Computational mutation of a nanobody against an alpha/beta hydrolase: candidates and predicted binding

The target was an alpha/beta hydrolase from Actinomycetes, and the binder was a nanobody of 112 residues. The site posed a mixed chemical problem. Its strands presented an oily, partly aromatic surface, while the surrounding loops and helices brought glycines, prolines and several acidic side chains. A binder therefore had to bury greasy surface without leaving polar groups poorly matched at the edges. All structures and all changes in binding reported here are a computational model's predictions; none was observed in an experiment.

Target sequence: MSWDVYIMRVPQDVEEVEDIPGGWEPPSLGMVGEVREVLVEQLPGIVFDNDGRGEYDGPGFRIGIPLPGNDSEEVEMVALFVHGGGDAAGAALAVTEALGARAIETGNGGWLTAETAAEAFNAWQTYRDRVVRGDEVTDTTEST

Starting nanobody sequence: EVQLVESGGGLVQAGGSLRLSCVASGITSKRILMAWYRQPPGNERDWVATILGVPTLYADSVKGRFTVSRDNAKNTLYLQMNSLEPEDTATYYCWDATNLIWGQGTLVTVSS

Modelled complex:
Amino acid sequence: MSWDVYIMRVPQDVEEVEDIPGGWEPPSLGMVGEVREVLVEQLPGIVFDNDGRGEYDGPGFRIGIPLPGNDSEEVEMVALFVHGGGDAAGAALAVTEALGARAIETGNGGWLTAETAAEAFNAWQTYRDRVVRGDEVTDTTEST
Amino acid sequence: EVQLVESGGGLVQAGGSLRLSCVASGITSKRILMAWYRQPPGNERDWVATILGVPTLYADSVKGRFTVSRDNAKNTLYLQMNSLEPEDTATYYCWDATNLIWGQGTLVTVSS
């Protein structure tokens, strides 16, 4: 199970995720090659496979990042598939900001912001630990 | 009071095809981001595919075999699954980011 972060250019005047109009299409984040350069800068040591998928090993977490292999494709959305713990929320924020974008996260289902990112990630970790151990967890810190 | 109901699961032989549907009921507002996940027996729920308006993303294990689509007029999300393998055996869930809700799941069993 991963904590998923969907990064796209949504105007700042869209207050809630549910205010995004149906059928709305995000502007391009840039070409794949440009996006990859941002990822390399923000996630030092990221590796890409032959299909263009990025893999980043951080302290206590991993991030999978599907991207097209063709550098000249346009990218409208970047998804981060986060596993583990540590300061993964900080890494997700840094990538989001460097892309000049906003992100929706699957912990609370809201905007990823500096003010809420740690709480959203903690909520997801708590849910993950309950699902993995069932409902018999007596101390949530033991299940990680 | 929005609910998601998956259907179209069943038993299929390896190499076969299935089409899953996820019908939204309740409020008919449009949805921007929806996804398919799957939970293999005894394992964690894994990401399969995401659709955001036009852009689509796929897990590497299903790329080229699965296609996500939606019909907003019917409030329905689809997953077309081709070239099925025994490793695709799982309960498949749809997820709606806007309403933070999961469907009940539909079981897919792929026999060798």

Residues were numbered sequentially along each chain, not by an antibody scheme. In the starting model, CDR1 residue Leu33 and CDR2 residue Thr50 of the binder both met target Tyr6, Thr50 also through a hydrogen bond. Leu52, Val54 and Leu57 of CDR2 lay against target Met8, Glu25 and Met77 respectively. Framework Tyr37 hydrogen-bonded to target Asp4, framework Trp47 covered Pro66 and Phe81, and CDR3 residue Trp95 rested on Thr106. This design was the first baseline.

The first candidate carried glutamate in place of Leu33, in CDR1. Under this mutation, affinity for the target was predicted to go down. Leu33 had made a nonpolar contact with target Tyr6, and the model could not place Glu33 with confidence. A likely reason is that a charged side chain was poorly suited to a position that had been buried against an aromatic ring. The baseline was unchanged.

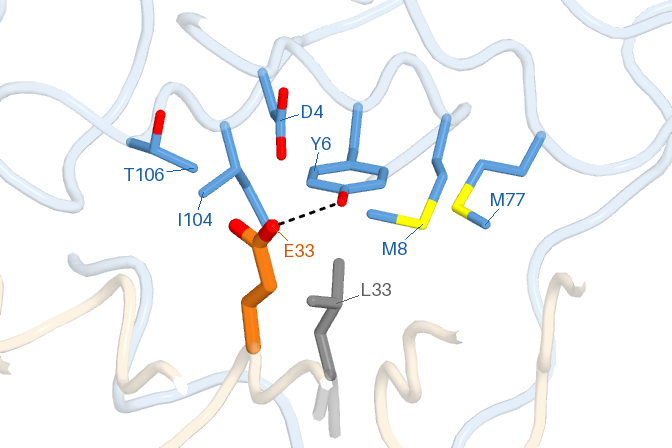
Close-up of glutamate in place of Leu33, with the old side chain in gray, the new one in orange and target residues, including Tyr6, Met8 and Ile104, in blue. Dashes in these pictures mark polar contacts in a single prediction; the description keeps to bonds found in a majority of the models.

The next candidate had isoleucine in place of Thr50, in CDR2. The predicted effect of this mutation was to weaken binding. Thr50 had both touched target Tyr6 and hydrogen-bonded to it, whereas Ile50 had no reliable modelled position. Isoleucine has no side-chain hydroxyl, so loss of the hydrogen bond probably contributed. The starting design remained the baseline.

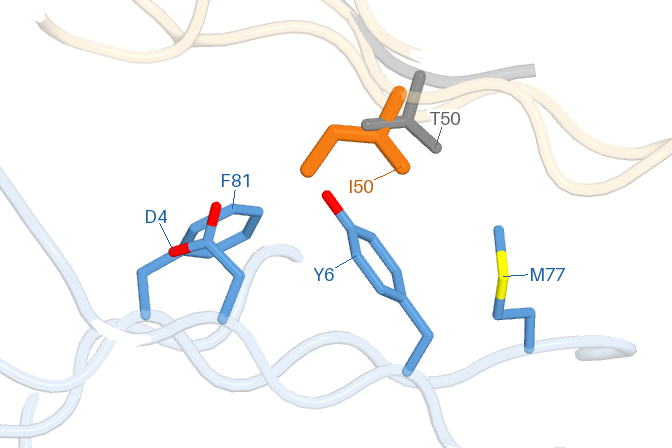
Close-up of isoleucine in place of Thr50, laid onto the earlier design's pose, with target residues Asp4, Tyr6, Met77 and Phe81.

Asparagine in place of Pro55, also in CDR2, came next. This candidate was probably tighter than the baseline, by a plain margin in the prediction. Pro55 had no lasting contact with the target, and Asn55 made only a marginal one with target Glu76. The modelled pose shifted, and Tyr37 of the binder gained a hydrogen bond to target Tyr6. The small local contact did not readily explain the gain, although a polar side chain was at least compatible with a nearby glutamate. The mutation was carried forward.

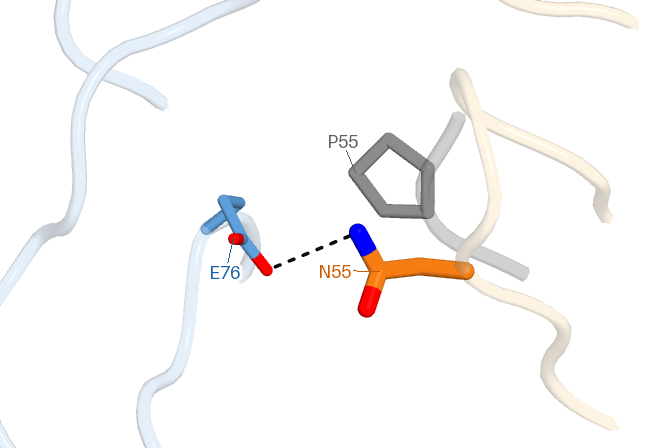
Close-up of asparagine in place of Pro55, with target residue Glu76.

In CDR3, asparagine then took the place of Ala97. This candidate was predicted to bind the target much more tightly than the baseline. Ala97 had only grazed target Val17 and Ile104. The side chain of Asn97 hydrogen-bonded to the backbone of Glu105 and lay against Thr106. The pose shifted again: binder residues Ile32, Leu52 and Val54 gained contacts with target Val17, Tyr6 and Glu25, while the Tyr37 bond to Tyr6 and the Trp95 contact with Thr106 were lost. The new polar side chain probably helped by pairing with a backbone group that alanine's methyl could not engage. Asn97 joined Asn55 in the baseline.

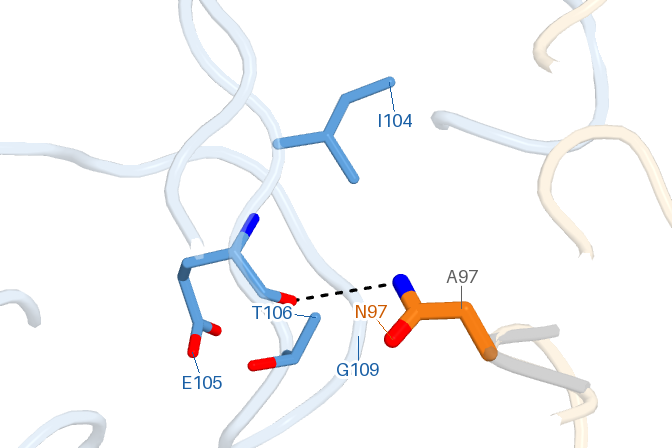
Close-up of asparagine in place of Ala97, with the old binder laid onto the new pose and target residues Ile104, Glu105, Thr106 and Gly109.

Two mutations were then made together: valine in place of Leu33 in CDR1 and histidine in place of Thr98 in CDR3. With this pair, binding was predicted to suffer badly. Leu33 had by then covered both Tyr6 and Ile104 of the target, and Thr98 had rested on Glu18. Neither replacement could be placed confidently. Valine is shorter than leucine and may have filled the greasy site less well, but the pair did not show how much of the loss belonged to either mutation. Neither was kept.

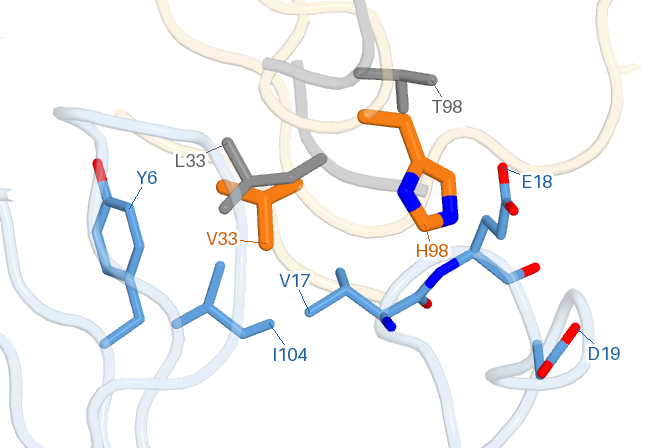
Close-up of valine in place of Leu33 and histidine in place of Thr98, with target residues Tyr6, Val17, Glu18, Asp19 and Ile104.

Another pair, both in CDR2, put leucine in place of Gly53 and alanine in place of Leu57. Together they likely made the binder far looser than the baseline. Gly53 had brushed target Gly22, whereas Leu53 reached Met8, Ile20 and Trp24. Leu57 had covered Met77 and Phe81, and Ala57 retained only a slight contact with Met77. Asn55 gained contact with Met77, but Leu33 lost Ile104. The smaller alanine plausibly gave up useful nonpolar contact, and the new leucine did not make up the difference; the two effects could not be separated. The baseline stood.

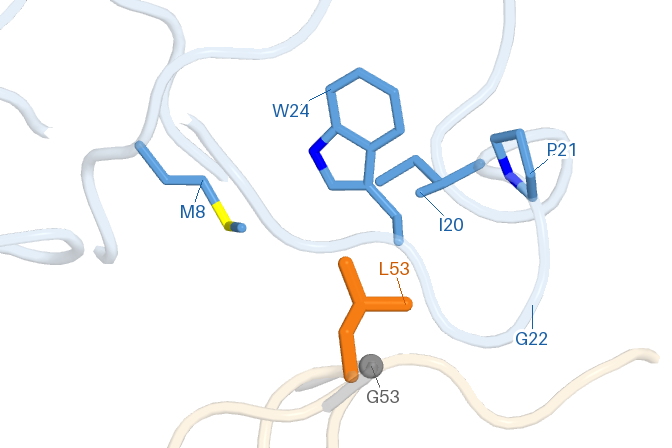
Close-up of leucine in place of Gly53, with target residues Met8, Ile20, Pro21, Gly22 and Trp24.

Phenylalanine in place of Leu52, in the middle of CDR2, was tested alone. Under this mutation, predicted affinity went down sharply. Leu52 had contacted Tyr6, Met8 and Ile104 of the target. Phe52 kept Met8 and added Ile20, Trp24, Pro26 and Met77, but gave up Tyr6 and Ile104. The pose moved, and the binder lost the Asn97 hydrogen bond to the Glu105 backbone, the Thr98 contact with Glu18 and the Trp102 contact with Tyr127. The larger ring probably disturbed the fit elsewhere, at a cost its own added contacts did not repay. Leu52 was retained.

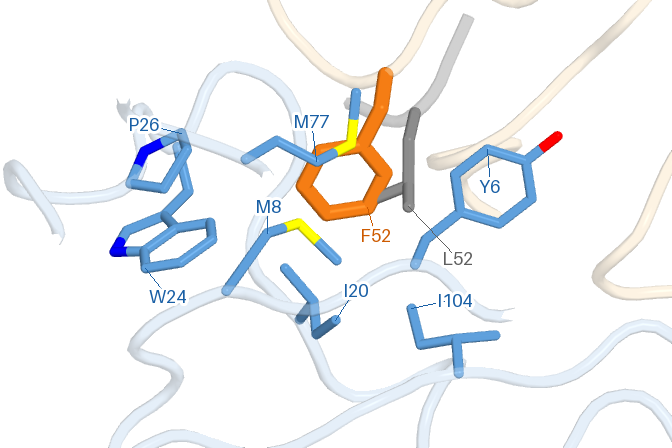
Close-up of phenylalanine in place of Leu52, with target residues including Tyr6, Met8, Trp24, Met77 and Ile104.

The following candidate combined arginine in place of Lys30 in CDR1 with asparagine in place of Gly53 in CDR2. The predicted effect of the pair was to strengthen binding, by a plain margin. Lys30 had made only slight contact with target Glu18 and Asp19, while the side chain of Arg30 hydrogen-bonded to the backbones of Glu18 and Ile20. Gly53 had barely met Gly22; the side chain of Asn53 hydrogen-bonded to the backbones of Pro21, Gly23 and Trp24. Asn55 also gained a hydrogen bond to Glu76. These added polar contacts probably accounted for the improvement, though the share due to each mutation was unknown. Both entered the baseline.

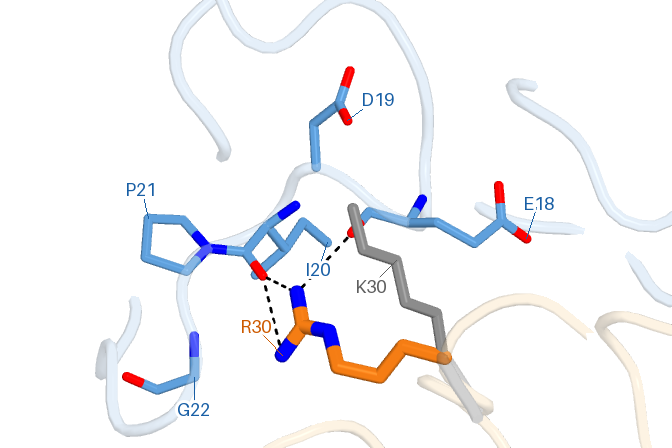
Close-up of arginine in place of Lys30, with target residues Glu18, Asp19, Ile20, Pro21 and Gly22.

Position 97 in CDR3 was revisited with phenylalanine in place of Asn97. This candidate was probably much looser than the baseline. Asn97 had bonded to the Glu105 backbone and touched Thr106; Phe97 rested on Ile104 and Thr106 without the hydrogen bond. Arg30 gained contact with Gly22, but Asn55 lost Pro26 and Trp102 lost Met1. The aromatic ring could not replace the polar interaction, which probably outweighed its extra nonpolar contact. Asn97 stayed.

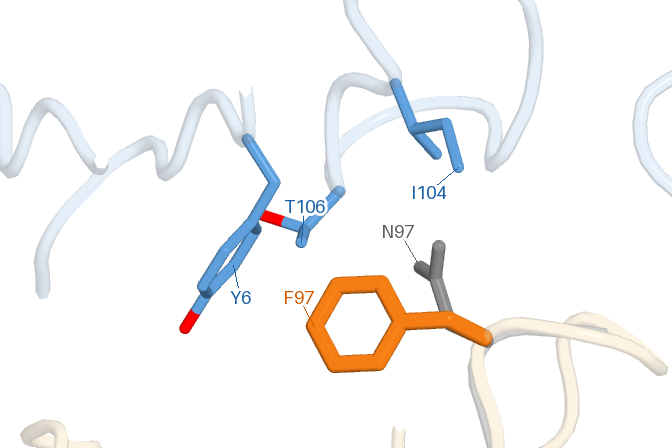
Close-up of phenylalanine in place of Asn97, with the old binder laid onto the new pose and target residues Tyr6, Ile104 and Thr106.

Tryptophan in place of Thr98 altered the neighboring CDR3 position. The model predicted that this candidate would bind the target far more loosely. Both Thr98 and Trp98 contacted target Glu18, so the direct contact was not what changed. Instead, Asn97 lost its hydrogen bond to the Glu105 backbone. The much larger side chain may have disturbed its neighbor, although the contacts alone did not establish this. Thr98 was kept.

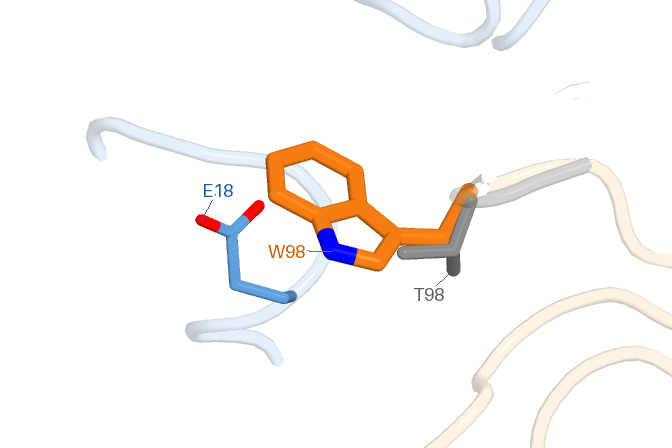
Close-up of tryptophan in place of Thr98, with target residue Glu18.

At position 55 in CDR2, threonine was placed where the baseline had Asn55. Binding was predicted to be essentially unaffected. Asn55 had touched Pro26 and hydrogen-bonded to Glu76, whereas Thr55 rested on Met77 instead. Asn53 also lost its bond to the Gly23 backbone. Threonine's methyl group suited the contact with methionine, which may have offset the lost polar interactions. With no clear predicted advantage, the mutation was not carried forward.

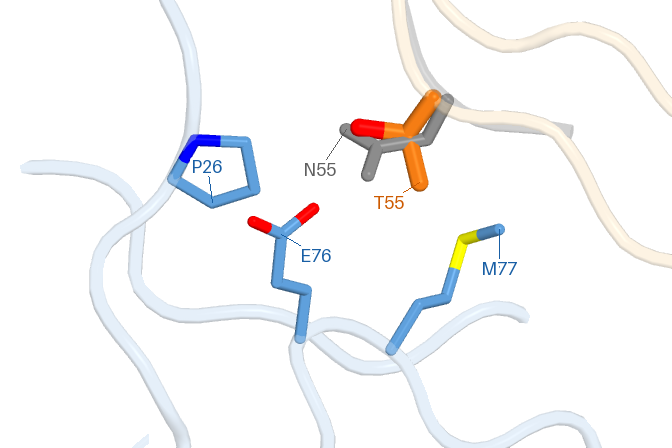
Close-up of threonine in place of Asn55, with target residues Pro26, Glu76 and Met77.

The next pair placed tryptophan at Leu33 in CDR1 and methionine at Thr50 in CDR2. Together they likely made the binder much looser than the baseline. Leu33 had covered Tyr6 and Ile104, and Thr50 had touched and hydrogen-bonded to Tyr6. The model gave no dependable placement for either new side chain. Tryptophan's bulk and methionine's lack of a hydroxyl could each have contributed, but the pair did not distinguish them. Both original residues remained.

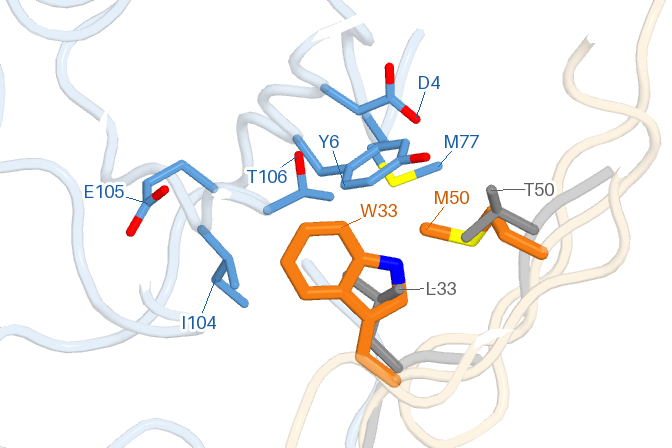
Close-up of tryptophan in place of Leu33 and methionine in place of Thr50, with target residues including Tyr6, Met77, Ile104 and Thr106.

Valine in place of Asn97 returned to CDR3. Under this mutation, predicted affinity fell by a large margin. Val97 contacted target Tyr6 but lacked the former hydrogen bond to the Glu105 backbone and the contact with Thr106. The pose shifted, and Arg30 lost its bonds to the backbones of Glu18 and Ile20, while Leu52 lost Tyr6. New contacts from Arg30 to Gly22, Leu33 to Met77 and Leu100 to Gly109 did not compensate in the prediction. As with phenylalanine, a nonpolar side chain probably could not supply the polar interaction made by asparagine. The baseline was unchanged.

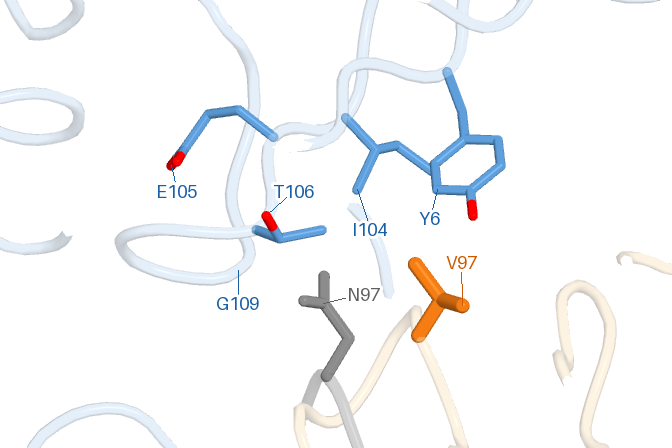
Close-up of valine in place of Asn97, with target residues Tyr6, Ile104, Glu105, Thr106 and Gly109.

Isoleucine in place of Leu33 was a small change in CDR1, keeping the side chain nonpolar and the same number of carbons. Its predicted effect was nevertheless to weaken binding greatly. Leu33 had covered Tyr6 and Ile104, but Ile33 kept only Ile104. In the shifted pose, framework Glu44 lost a hydrogen bond to the Met1 backbone, and Asn53 lost those to the backbones of Gly23 and Trp24. The different branching probably fitted this site less well, so greasiness alone was not enough. Leu33 remained.

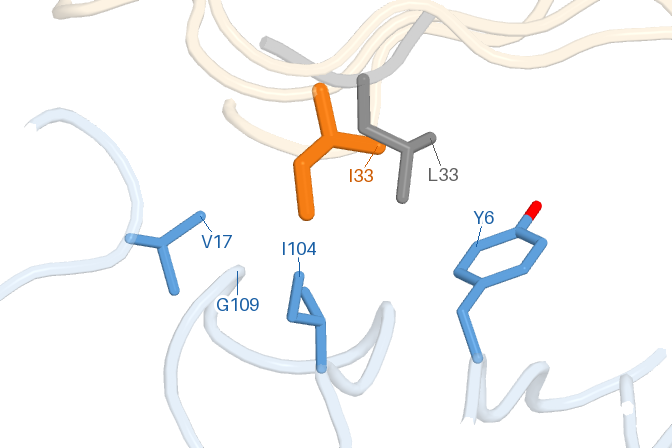
Close-up of isoleucine in place of Leu33, with target residues Tyr6, Val17, Ile104 and Gly109.

The same position then received tyrosine in place of Leu33. This candidate was probably far looser than the baseline. Tyr33 hydrogen-bonded to Asp4 and Tyr6 and also touched Tyr6 and Thr106, but it lost Leu33's contact with Ile104. The pose moved: Ile32 lost Ile20, Glu44 lost its bond to the Met1 backbone, and Asn53 lost its bond to the Pro21 backbone. The larger aromatic side chain probably upset the surrounding fit despite its new polar contacts. The baseline stood.

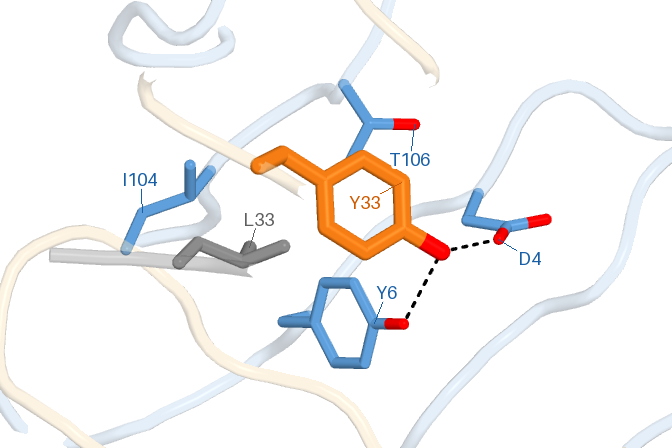
Close-up of tyrosine in place of Leu33, with target residues Asp4, Tyr6, Ile104 and Thr106.

Two CDR2 mutations followed together: glycine in place of Leu52 and phenylalanine in place of Leu57. This candidate was predicted to bind the target much more loosely. Leu52 had covered Tyr6, Met8, Met77 and Ile104, and Leu57 had rested on Met77. Neither new residue had a dependable modelled position. Glycine has no side chain with which to replace leucine's broad nonpolar contact, a likely part of the loss, but the contribution of Phe57 could not be isolated. Neither mutation was adopted.

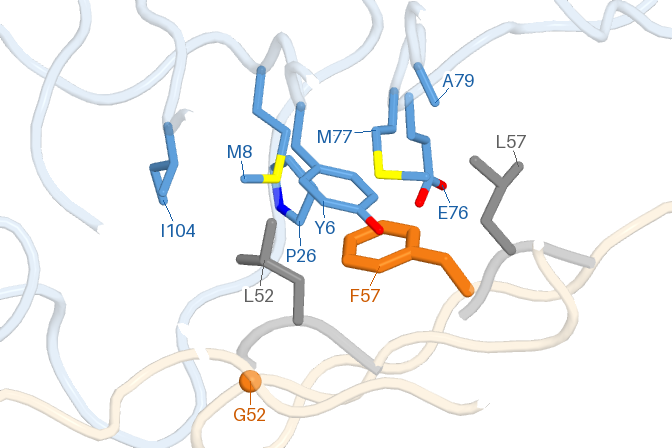
Close-up of phenylalanine in place of Leu57 and glycine in place of Leu52, with target residues including Tyr6, Met8, Met77 and Ile104.

A further CDR2 pair had phenylalanine in place of Leu52 and glycine in place of Asn53. With both present, binding was predicted to suffer severely. Phe52 met Met8, Ile20, Trp24, Met77 and Ile104, but not Tyr6. Gly53 had no lasting contact and lost the hydrogen bonds that Asn53's side chain had made to the backbones of Pro21, Gly23 and Trp24. Val54 also lost Gly23, Asn55 its bond to Glu76, and Asn97 its bond to the Glu105 backbone. Loss of polar contacts probably contributed, without showing which mutation did more harm. The baseline was retained.

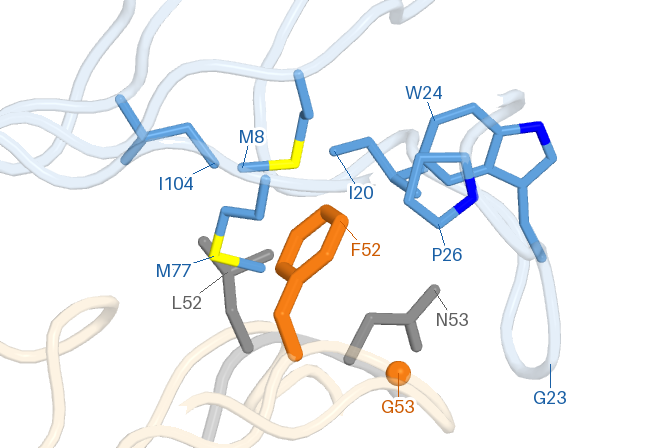
Close-up of phenylalanine in place of Leu52 and glycine in place of Asn53, with target residues including Met8, Ile20, Gly23, Trp24 and Ile104.

Glutamine in place of Asn55 lengthened a polar side chain in CDR2. It likely made the binder neither tighter nor looser than the baseline. Asn55 had touched Pro26 and hydrogen-bonded to Glu76; Gln55 preserved both interactions and added contact with Met77. The similar chemistry of the two amides probably explained the similar prediction. Asn55 was kept.

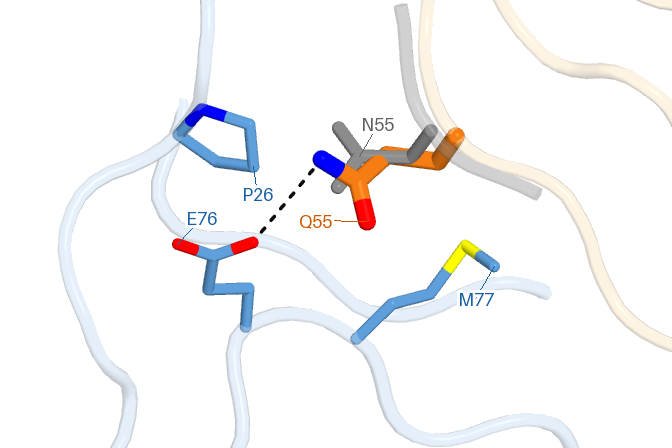
Close-up of glutamine in place of Asn55, with target residues Pro26, Glu76 and Met77.

The best design overall was therefore the one carrying Arg30, Asn53, Asn55 and Asn97, and it was predicted to bind far more tightly than the starting nanobody.

Final nanobody sequence: EVQLVESGGGLVQAGGSLRLSCVASGITSRRILMAWYRQPPGNERDWVATILNVNTLYADSVKGRFTVSRDNAKNTLYLQMNSLEPEDTATYYCWDNTNLIWGQGTLVTVSS

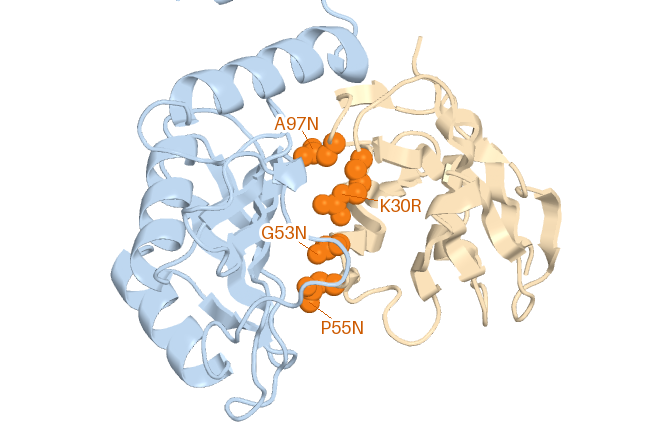
The whole final complex, with the target in pale blue, the binder in pale orange and the side chains that differ from the start as orange spheres.

Taken together, the predictions favored a binder with a well-fitted nonpolar center and polar side chains around it. At position 33, leucine was preferred for its contacts with Tyr6 and Ile104. Glutamate, isoleucine and tyrosine each lowered predicted affinity alone, while valine and tryptophan did so only in pairs. Leucine was also favored at 52, where phenylalanine alone was much worse; glycine there was tested only with another mutation. Leucine at 57 covered Met77, but the case against alanine or phenylalanine was less certain because each came with a partner.

The predictions also favored threonine at 50, where a hydroxyl could hydrogen-bond to Tyr6; isoleucine was worse alone, and methionine was tested only in a pair. At 97, asparagine was preferred over alanine, phenylalanine and valine, consistent with a need for a side chain that can bond to the Glu105 backbone. Arginine at 30 and asparagine at 53 appeared useful for reaching backbone groups from Glu18 to Trp24, but they arrived together and their separate value remained open. Position 55 was more tolerant: asparagine improved on proline, and threonine and glutamine performed about as well. At 98, threonine was favored over the bulky tryptophan, while histidine was never tested alone.

For this target, then, the predictions advised against placing charge at position 33, enlarging Leu52 to an aromatic ring, or trading Asn97 for a nonpolar residue. They also cautioned against counting contacts gained by a new side chain without checking those lost elsewhere, since several larger residues made new contacts and were still predicted to bind less well.